Binding a YkoF-like protein from Brockia lithotrophica, substitution by substitution

A tyrosine on a beta strand stood out at this site, offering both an aromatic ring and a hydroxyl among valines, a glutamine, loops and a nearby helix. The target was the thiamin/hydroxymethyl pyrimidine-binding YkoF putative domain-containing protein of Brockia lithotrophica, possibly just one domain of it. Every structure and change in binding described here was computed, not measured.

Target sequence: MEISAQLQLYPLAEEDYGTVIWKAIDRLRAYEDRGLRVEVGPMSTLIAGEADLVWRAVRELFTFAAEGRRIVLVATMSNVCPKRA

Starting minibinder, 81 residues: SEIEELLSEDFEFTQGNLIRLLNLALKRSEEESPEEVLREISEQEEKQLERLRKRGASEEEIQQAVQFFSNFKLVYSIITN

Here is the predicted structure of the unmutated complex.
Amino acid sequence: MEISAQLQLYPLAEEDYGTVIWKAIDRLRAYEDRGLRVEVGPMSTLIAGEADLVWRAVRELFTFAAEGRRIVLVATMSNVCPKRA
Amino acid sequence: SEIEELLSEDFEFTQGNLIRLLNLALKRSEEESPEEVLREISEQEEKQLERLRKRGASEEEIQQAVQFFSNFKLVYSIITN
């Protein structure tokens, strides 16, 4: 089953939030070889792929970002996958 | 105010700038109620939307600004709940 997640990561009280976000995106992109689509936008990042893969990517992202800092992750999950391009 | 200064005429509605606004609002929440902070944010949202309309911004640009402030209010409510 293919699903999508629209992700917004907010590192709280972190002056170097850009580094946290770049590393988070890099972790998502590591899944591209396994079939994960990653589209980085101005306000959020969209990922899409096989359900188990998407959930694993979200879990890894959250765990990475939350280690040693306060964060909010807003995730919108859907089985109505957006069109490519 | 620092919020007003951050939300300048050339302000971009990006995730990075949203995080900057959240951090500034969190700092102010040490001294002010969340309601007071949200009131100022709502005033600035109206000013930003008016600026965009006056300069003829596209529907896409206007919707990006609307989404920016909607996302701010969602996240701010979570962290100040």

That tyrosine was the target's Tyr10. The binder approached it with helix 2, carrying Leu18, Ile19 and Leu22, and helix 4, carrying Val75. Each candidate was built on the best design so far, the incumbent, and compared with it.

The first candidate combined F13Y and L18Y, and by the model's reckoning it was a weaker binder than the incumbent. The binder's Phe13, in a loop, had only grazed target Met43, while its Leu18 had rested against target Tyr10. The variant could not be placed reliably, so neither new tyrosine could be blamed individually.

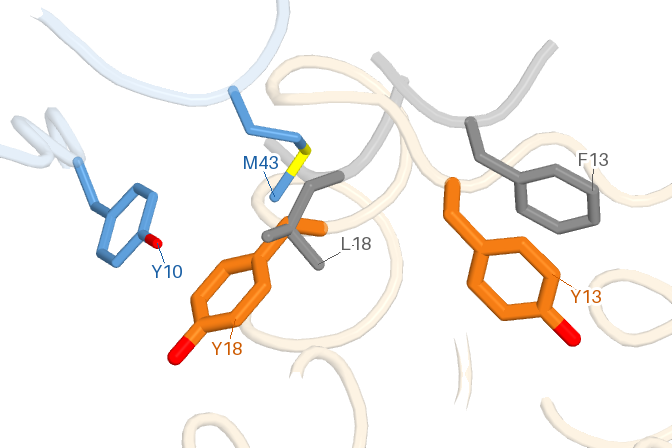
F13Y and L18Y near target Tyr10 and Met43, with old side chains gray, new ones orange and target residues blue. Dashes in these pictures mark polar contacts in a single prediction; the text follows the consensus of the predictions, so the two can differ.

With Q15N and G16P applied in helix 2, predicted binding was about maintained. The binder's Gln15 had hydrogen-bonded to the backbone of target Leu9. The shorter Asn15 lost that bond but kept a backbone-to-backbone bond with target Pro42 and contact with Met43. Pro16 only brushed target Tyr17 and Pro42, giving up the glycine's backbone bond to Tyr17. The contacts did not explain why these losses cost so little.

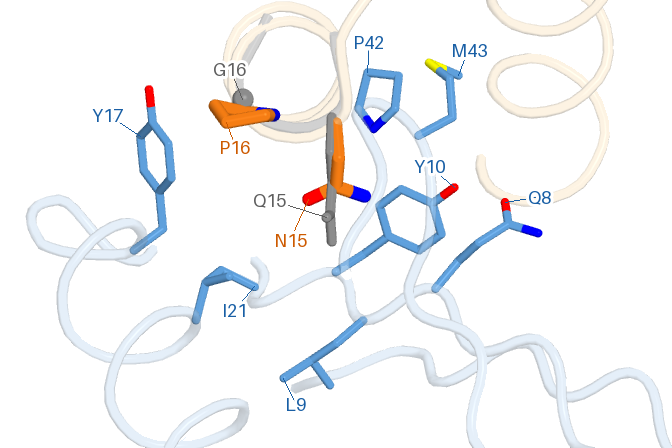
Q15N and G16P with target Leu9, Tyr17, Pro42 and Met43.

With V75M, the binder was predicted to hold the target less firmly. Its Val75 had sat against target Tyr10 and Val72, and the methionine version gave no trustworthy complex. A long, flexible side chain may have suited this spot less well than a compact, branched one.

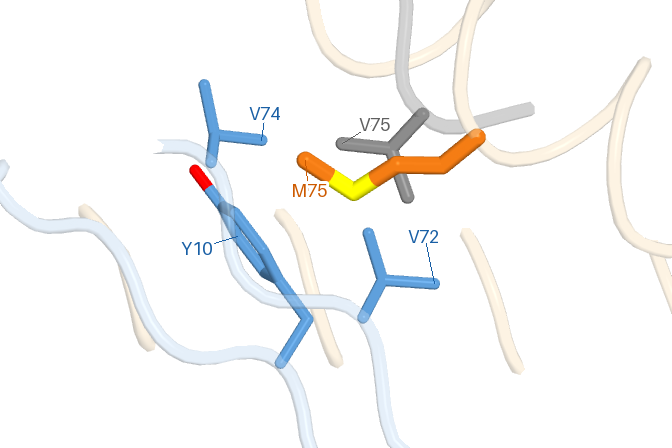
V75M beside target Tyr10, Val72 and Val74.

As for Q15I with L74F, predicted binding stayed roughly put. The binder's Ile15 could not make the side-chain bond to target Leu9, but it lay against Tyr10 and Met43, perhaps compensating with nonpolar contact. On helix 4, Phe74 met target Val74 just as the leucine had.

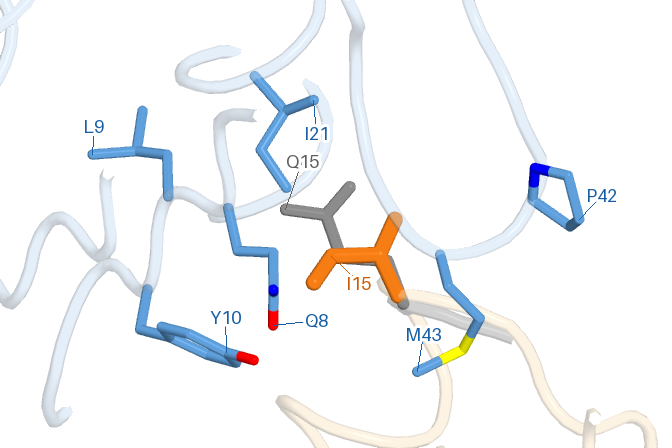
Q15I among target Leu9, Tyr10, Pro42 and Met43.

Under F13I and I78M, the modelled interface became neither clearly stronger nor weaker. Two marginal contacts filled out: the binder's Ile13 settled against target Met43, and its Met78 against target Val72. Binder Leu18 also reached Met43, but Gly16 lost its bond to target Tyr17, so gains and losses may have cancelled.

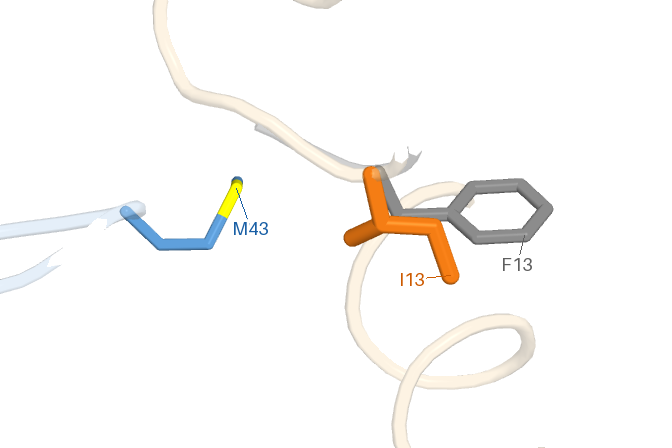
F13I next to target Met43.

The variant with Q15L and F68K was reckoned about as good a binder as the incumbent. Leu15 traded the bond to target Leu9 for contact with target Ile21. On helix 4, Lys68 still lay against target Met43, as a lysine's hydrocarbon stem can. Elsewhere, binder Leu18 shifted from target Tyr10 to Met43, and binder Asn71 lost its hydrogen bond to target Gln8.

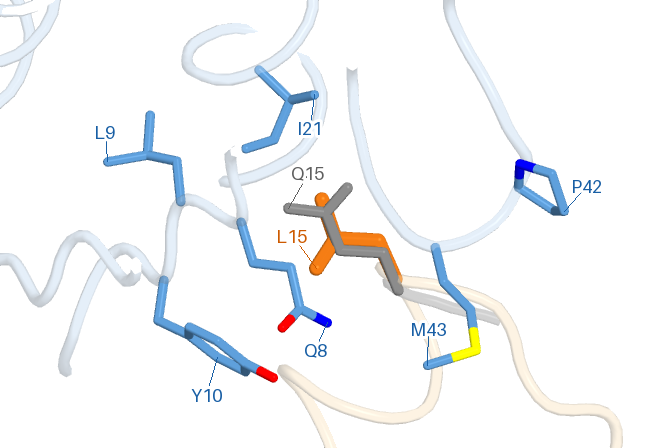
Q15L with target Leu9, Ile21, Pro42 and Met43.

Once L18Y and Q64H were applied, binding was presumably reduced. The binder's Leu18 had contacted target Tyr10 and its Gln64 target Pro42, but no dependable arrangement emerged for their replacements. Both candidates with tyrosine at position 18 had now lost ground, which cast suspicion on it without isolating it.

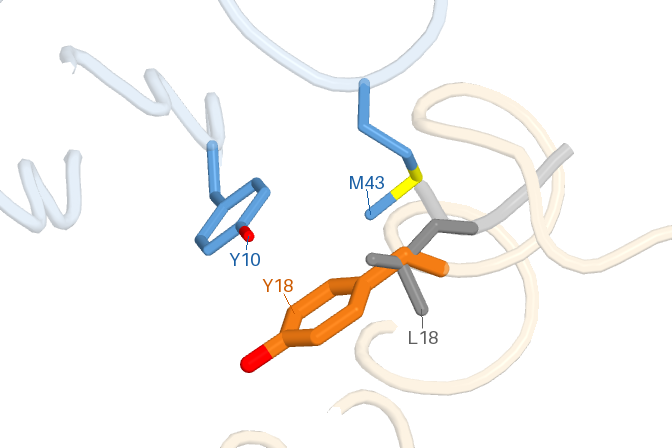
L18Y near target Tyr10 and Met43.

Carrying Q15T and L22E, the binder held the target less firmly in the prediction. The model could not settle on a complex, leaving no new contacts to read. Threonine shortened the side chain that had reached target Leu9, and glutamate put a charge where binder Leu22 had covered target Tyr10. Either could have been costly.

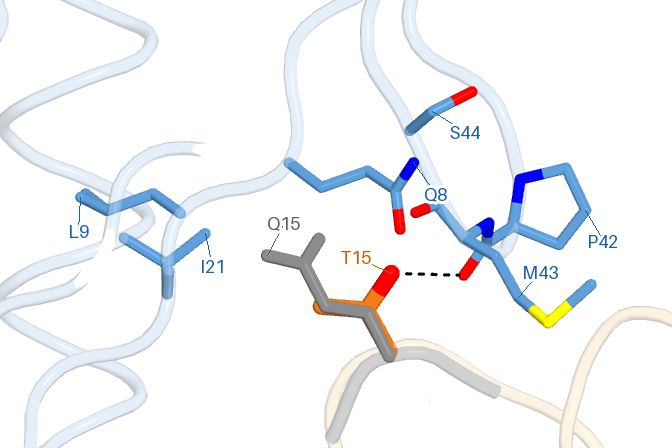
Q15T near target Gln8, Leu9, Pro42 and Met43.

For R20K with L26N, computed binding hardly moved. The binder's Arg20 had leaned on target Tyr17, which Lys20 only skimmed, and Asn26 gave up the leucine's faint touch on target Leu12. Binder Ile19 also slipped off target Pro11. These contacts apparently mattered little here.

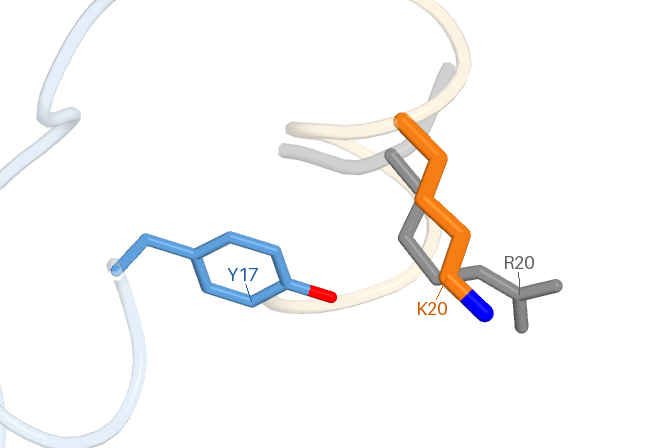
R20K beside target Tyr17.

Under L18R and N23Q, the predicted interface became far stronger, and this candidate became the incumbent. The binder's Arg18 kept the leucine's contact with target Tyr10 while hydrogen-bonding to Gln8, Tyr10 and the backbone of Met43. Arginine suits such mixed surroundings, with a hydrocarbon stem for the ring and a tip rich in hydrogen-bond donors.

Binder Asn23 had bonded to the backbone of target Ala13. The longer Gln23 bonded instead to the backbones of Pro11 and Glu14 and touched Leu12. Binder Gln15 also gained contact with target Tyr10, and Gln64 with Met43. This comparison could not divide the credit between the substitutions.

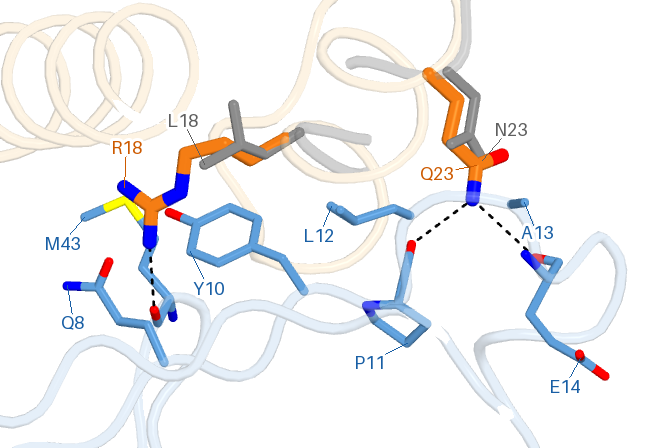
L18R and N23Q with target Gln8, Tyr10, Pro11, Leu12, Glu14 and Met43.

By the model's estimate, Q15L alone gave a weaker binder than the new incumbent. Leu15 preserved the contacts with target Tyr10, Met43 and Pro42 but lost the bond to Leu9, and binder Phe68 came away from Met43. Leucine had been tolerated earlier alongside F68K, so the value of the glutamine's amide seemed to depend on its surroundings.

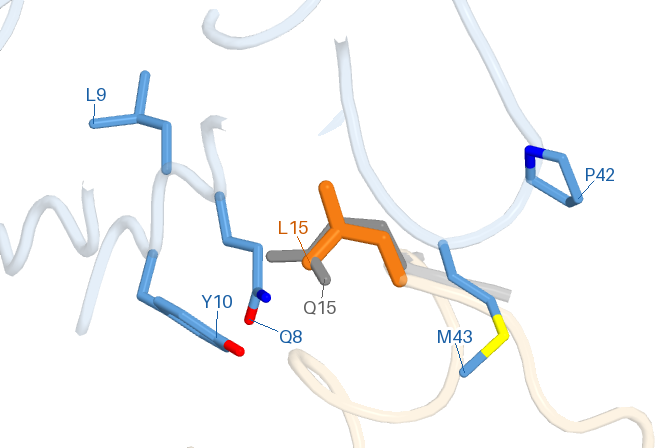
Q15L among target Leu9, Tyr10, Pro42 and Met43.

With V75I applied, binding was presumably about maintained, and valine stayed. The binder's Ile75 kept target Tyr10 and Val72 and also reached target Val74. Unlike methionine, isoleucine shares valine's branching next to the backbone, which may explain its acceptance, although the extra contact brought no clear benefit.

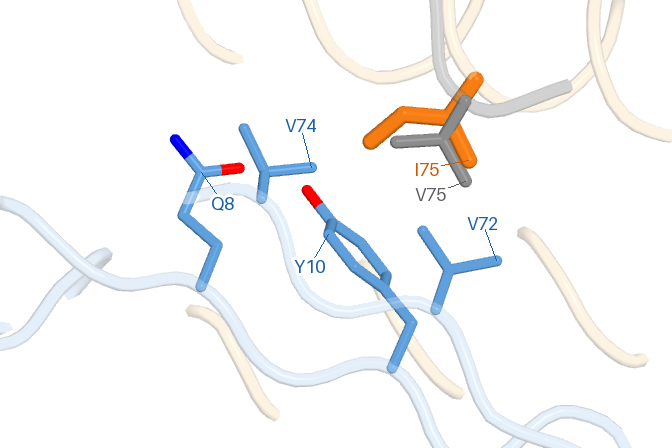
V75I against target Tyr10, Val72 and Val74.

With R18Y and R20K, the modelled binder held the target far less firmly. Its Tyr18 still met target Tyr10, but the arginine's hydrogen bonds to Gln8, Tyr10 and Met43 all vanished. Binder Lys20 remained against target Tyr17. Since R20K had appeared in a neutral candidate earlier, position 18 was the likelier cause.

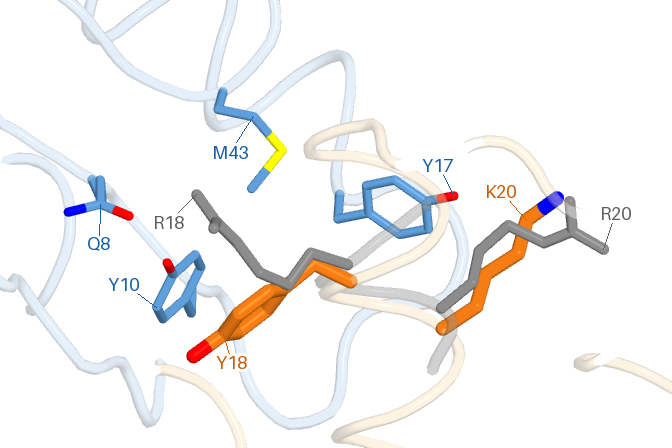
R18Y and R20K with target Gln8, Tyr10, Tyr17 and Met43.

In the case of R18F with Q44Y, predicted binding went down sharply. The binder's Phe18 touched target Tyr10 but had no polar group to replace the arginine's bonds, and binder Gln15 lost its hold on Tyr10 and Pro42. Binder position 44, on helix 3, had no lasting target contact before or after, which again pointed to the missing arginine.

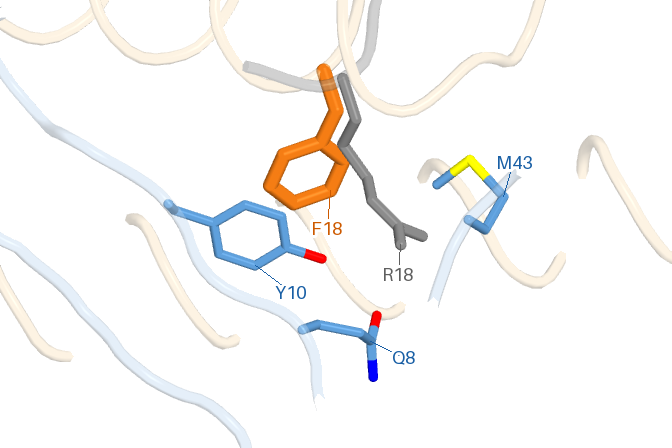
R18F near target Gln8, Tyr10 and Met43.

Under R20K and Q64M, the computed interface became much stronger, and both were carried into a new incumbent. The contacts did little to explain the size of the gain: binder Lys20 merely grazed target Tyr17, and Met64 met target Met43 as the glutamine had. A nonpolar partner plausibly suited that methionine better than an amide did, but Q64M was never tested alone.

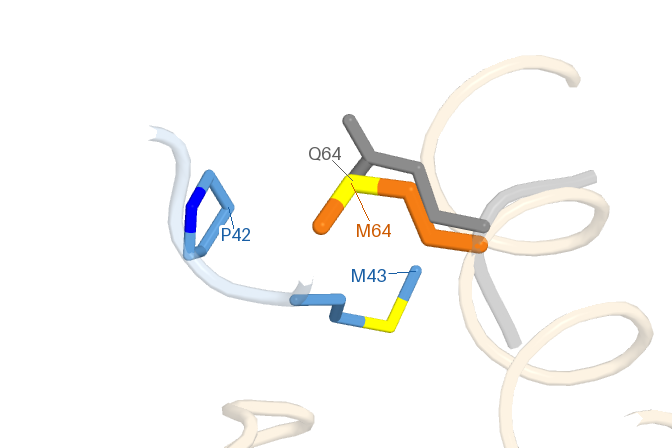
Q64M beside target Pro42 and Met43.

The G16L variant was, by the model's reckoning, a stronger binder than the incumbent, and replaced it. The binder's Gly16 had offered only a backbone bond to target Tyr17. Leu16 instead nestled against Tyr17 and Ile21 on the target's helix, and binder Lys20 regained contact with Tyr17. Leucine probably covered nonpolar surface that glycine left bare and proline had only brushed, and it also favors helices more than either.

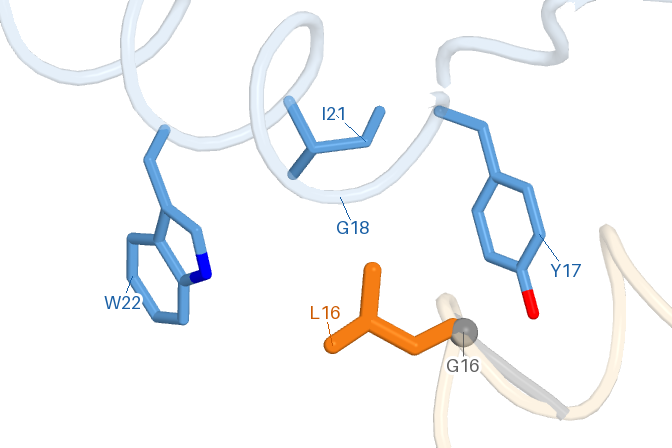
G16L with target Tyr17, Gly18, Ile21 and Trp22.

With Q23W and I79F applied, predicted binding was reduced. The binder's Trp23 spread over target Leu12, Ala13 and Glu14 but lost the glutamine's backbone bonds. On helix 4, Phe79 added target Arg70 and Ile71 to the isoleucine's Leu12 and Val72, while binder Ile19 lost target Tyr10. Broader contact apparently failed to repay those losses, though the blame could not be split.

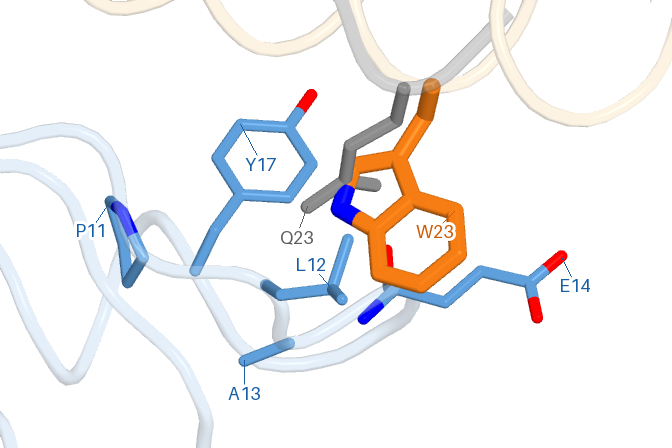
Q23W along target Pro11, Leu12, Ala13 and Glu14.

Given Q15A and L22M, the binder was expected to hold the target far less firmly. Its Ala15 kept target Pro42 and Met43 but reached neither Leu9 nor Tyr10, while Met22 lay against Tyr10 as the leucine had. Binder Met64 also lost target Met43, and Val75 lost target Val72. The truncation at position 15 was the more visible change, but the methionine may have contributed.

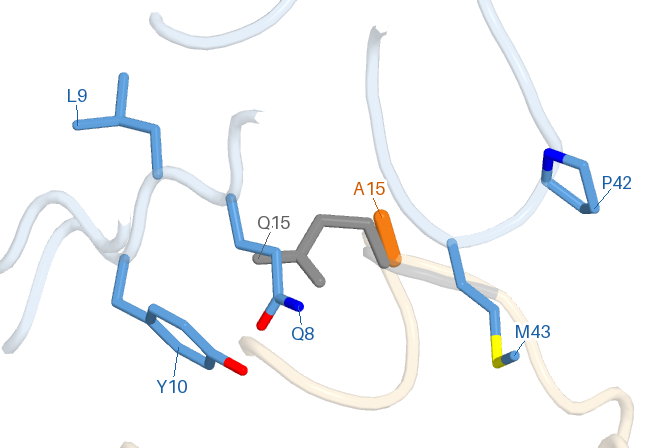
Q15A near target Leu9, Tyr10, Pro42 and Met43.

The best design overall therefore carried G16L, L18R, R20K, N23Q and Q64M. It was predicted to bind far better than the start, with a confidently modelled interface.

Final sequence: SEIEELLSEDFEFTQLNRIKLLQLALKRSEEESPEEVLREISEQEEKQLERLRKRGASEEEIQMAVQFFSNFKLVYSIITN

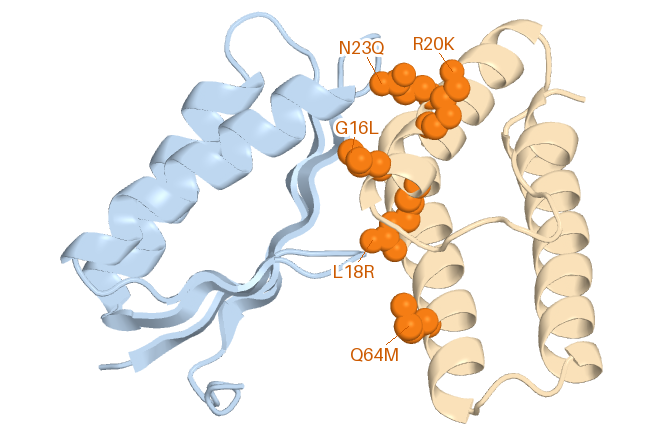
The final complex, with the target pale blue, the binder pale orange and side chains that differ from the start as orange spheres.

For this target, the predictions favored surrounding Tyr10 with nonpolar contact while hydrogen-bonding to the polar groups around it. The clearest preference was arginine at binder position 18, which engaged the target's Gln8, Tyr10 and Met43 backbone. The best design also used glutamine at binder positions 15 and 23, long enough to reach the target backbone at Leu9 and at Pro11 and Glu14.

Around those polar anchors, the predictions favored aliphatic side chains on the binder: leucine at 16 for target Tyr17 and Ile21, valine or isoleucine at 75 for Tyr10 and Val72 and, less certainly, methionine at 64 for Met43. Binder Ile19 and Leu22 completed the cover over Tyr10, with Phe68 on target Met43 and Ile79 on target Leu12 and Val72.

The predictions argued against aromatic rings at binder position 18, methionine at 75, and giving up Gln15 once Arg18 was present. A charge at 22 and bulky aromatics at 23 and 79 were also suspect, though seen only in paired substitutions. Extra contact alone was a poor guide to predicted binding, especially when it came at the cost of a side-chain hydrogen bond.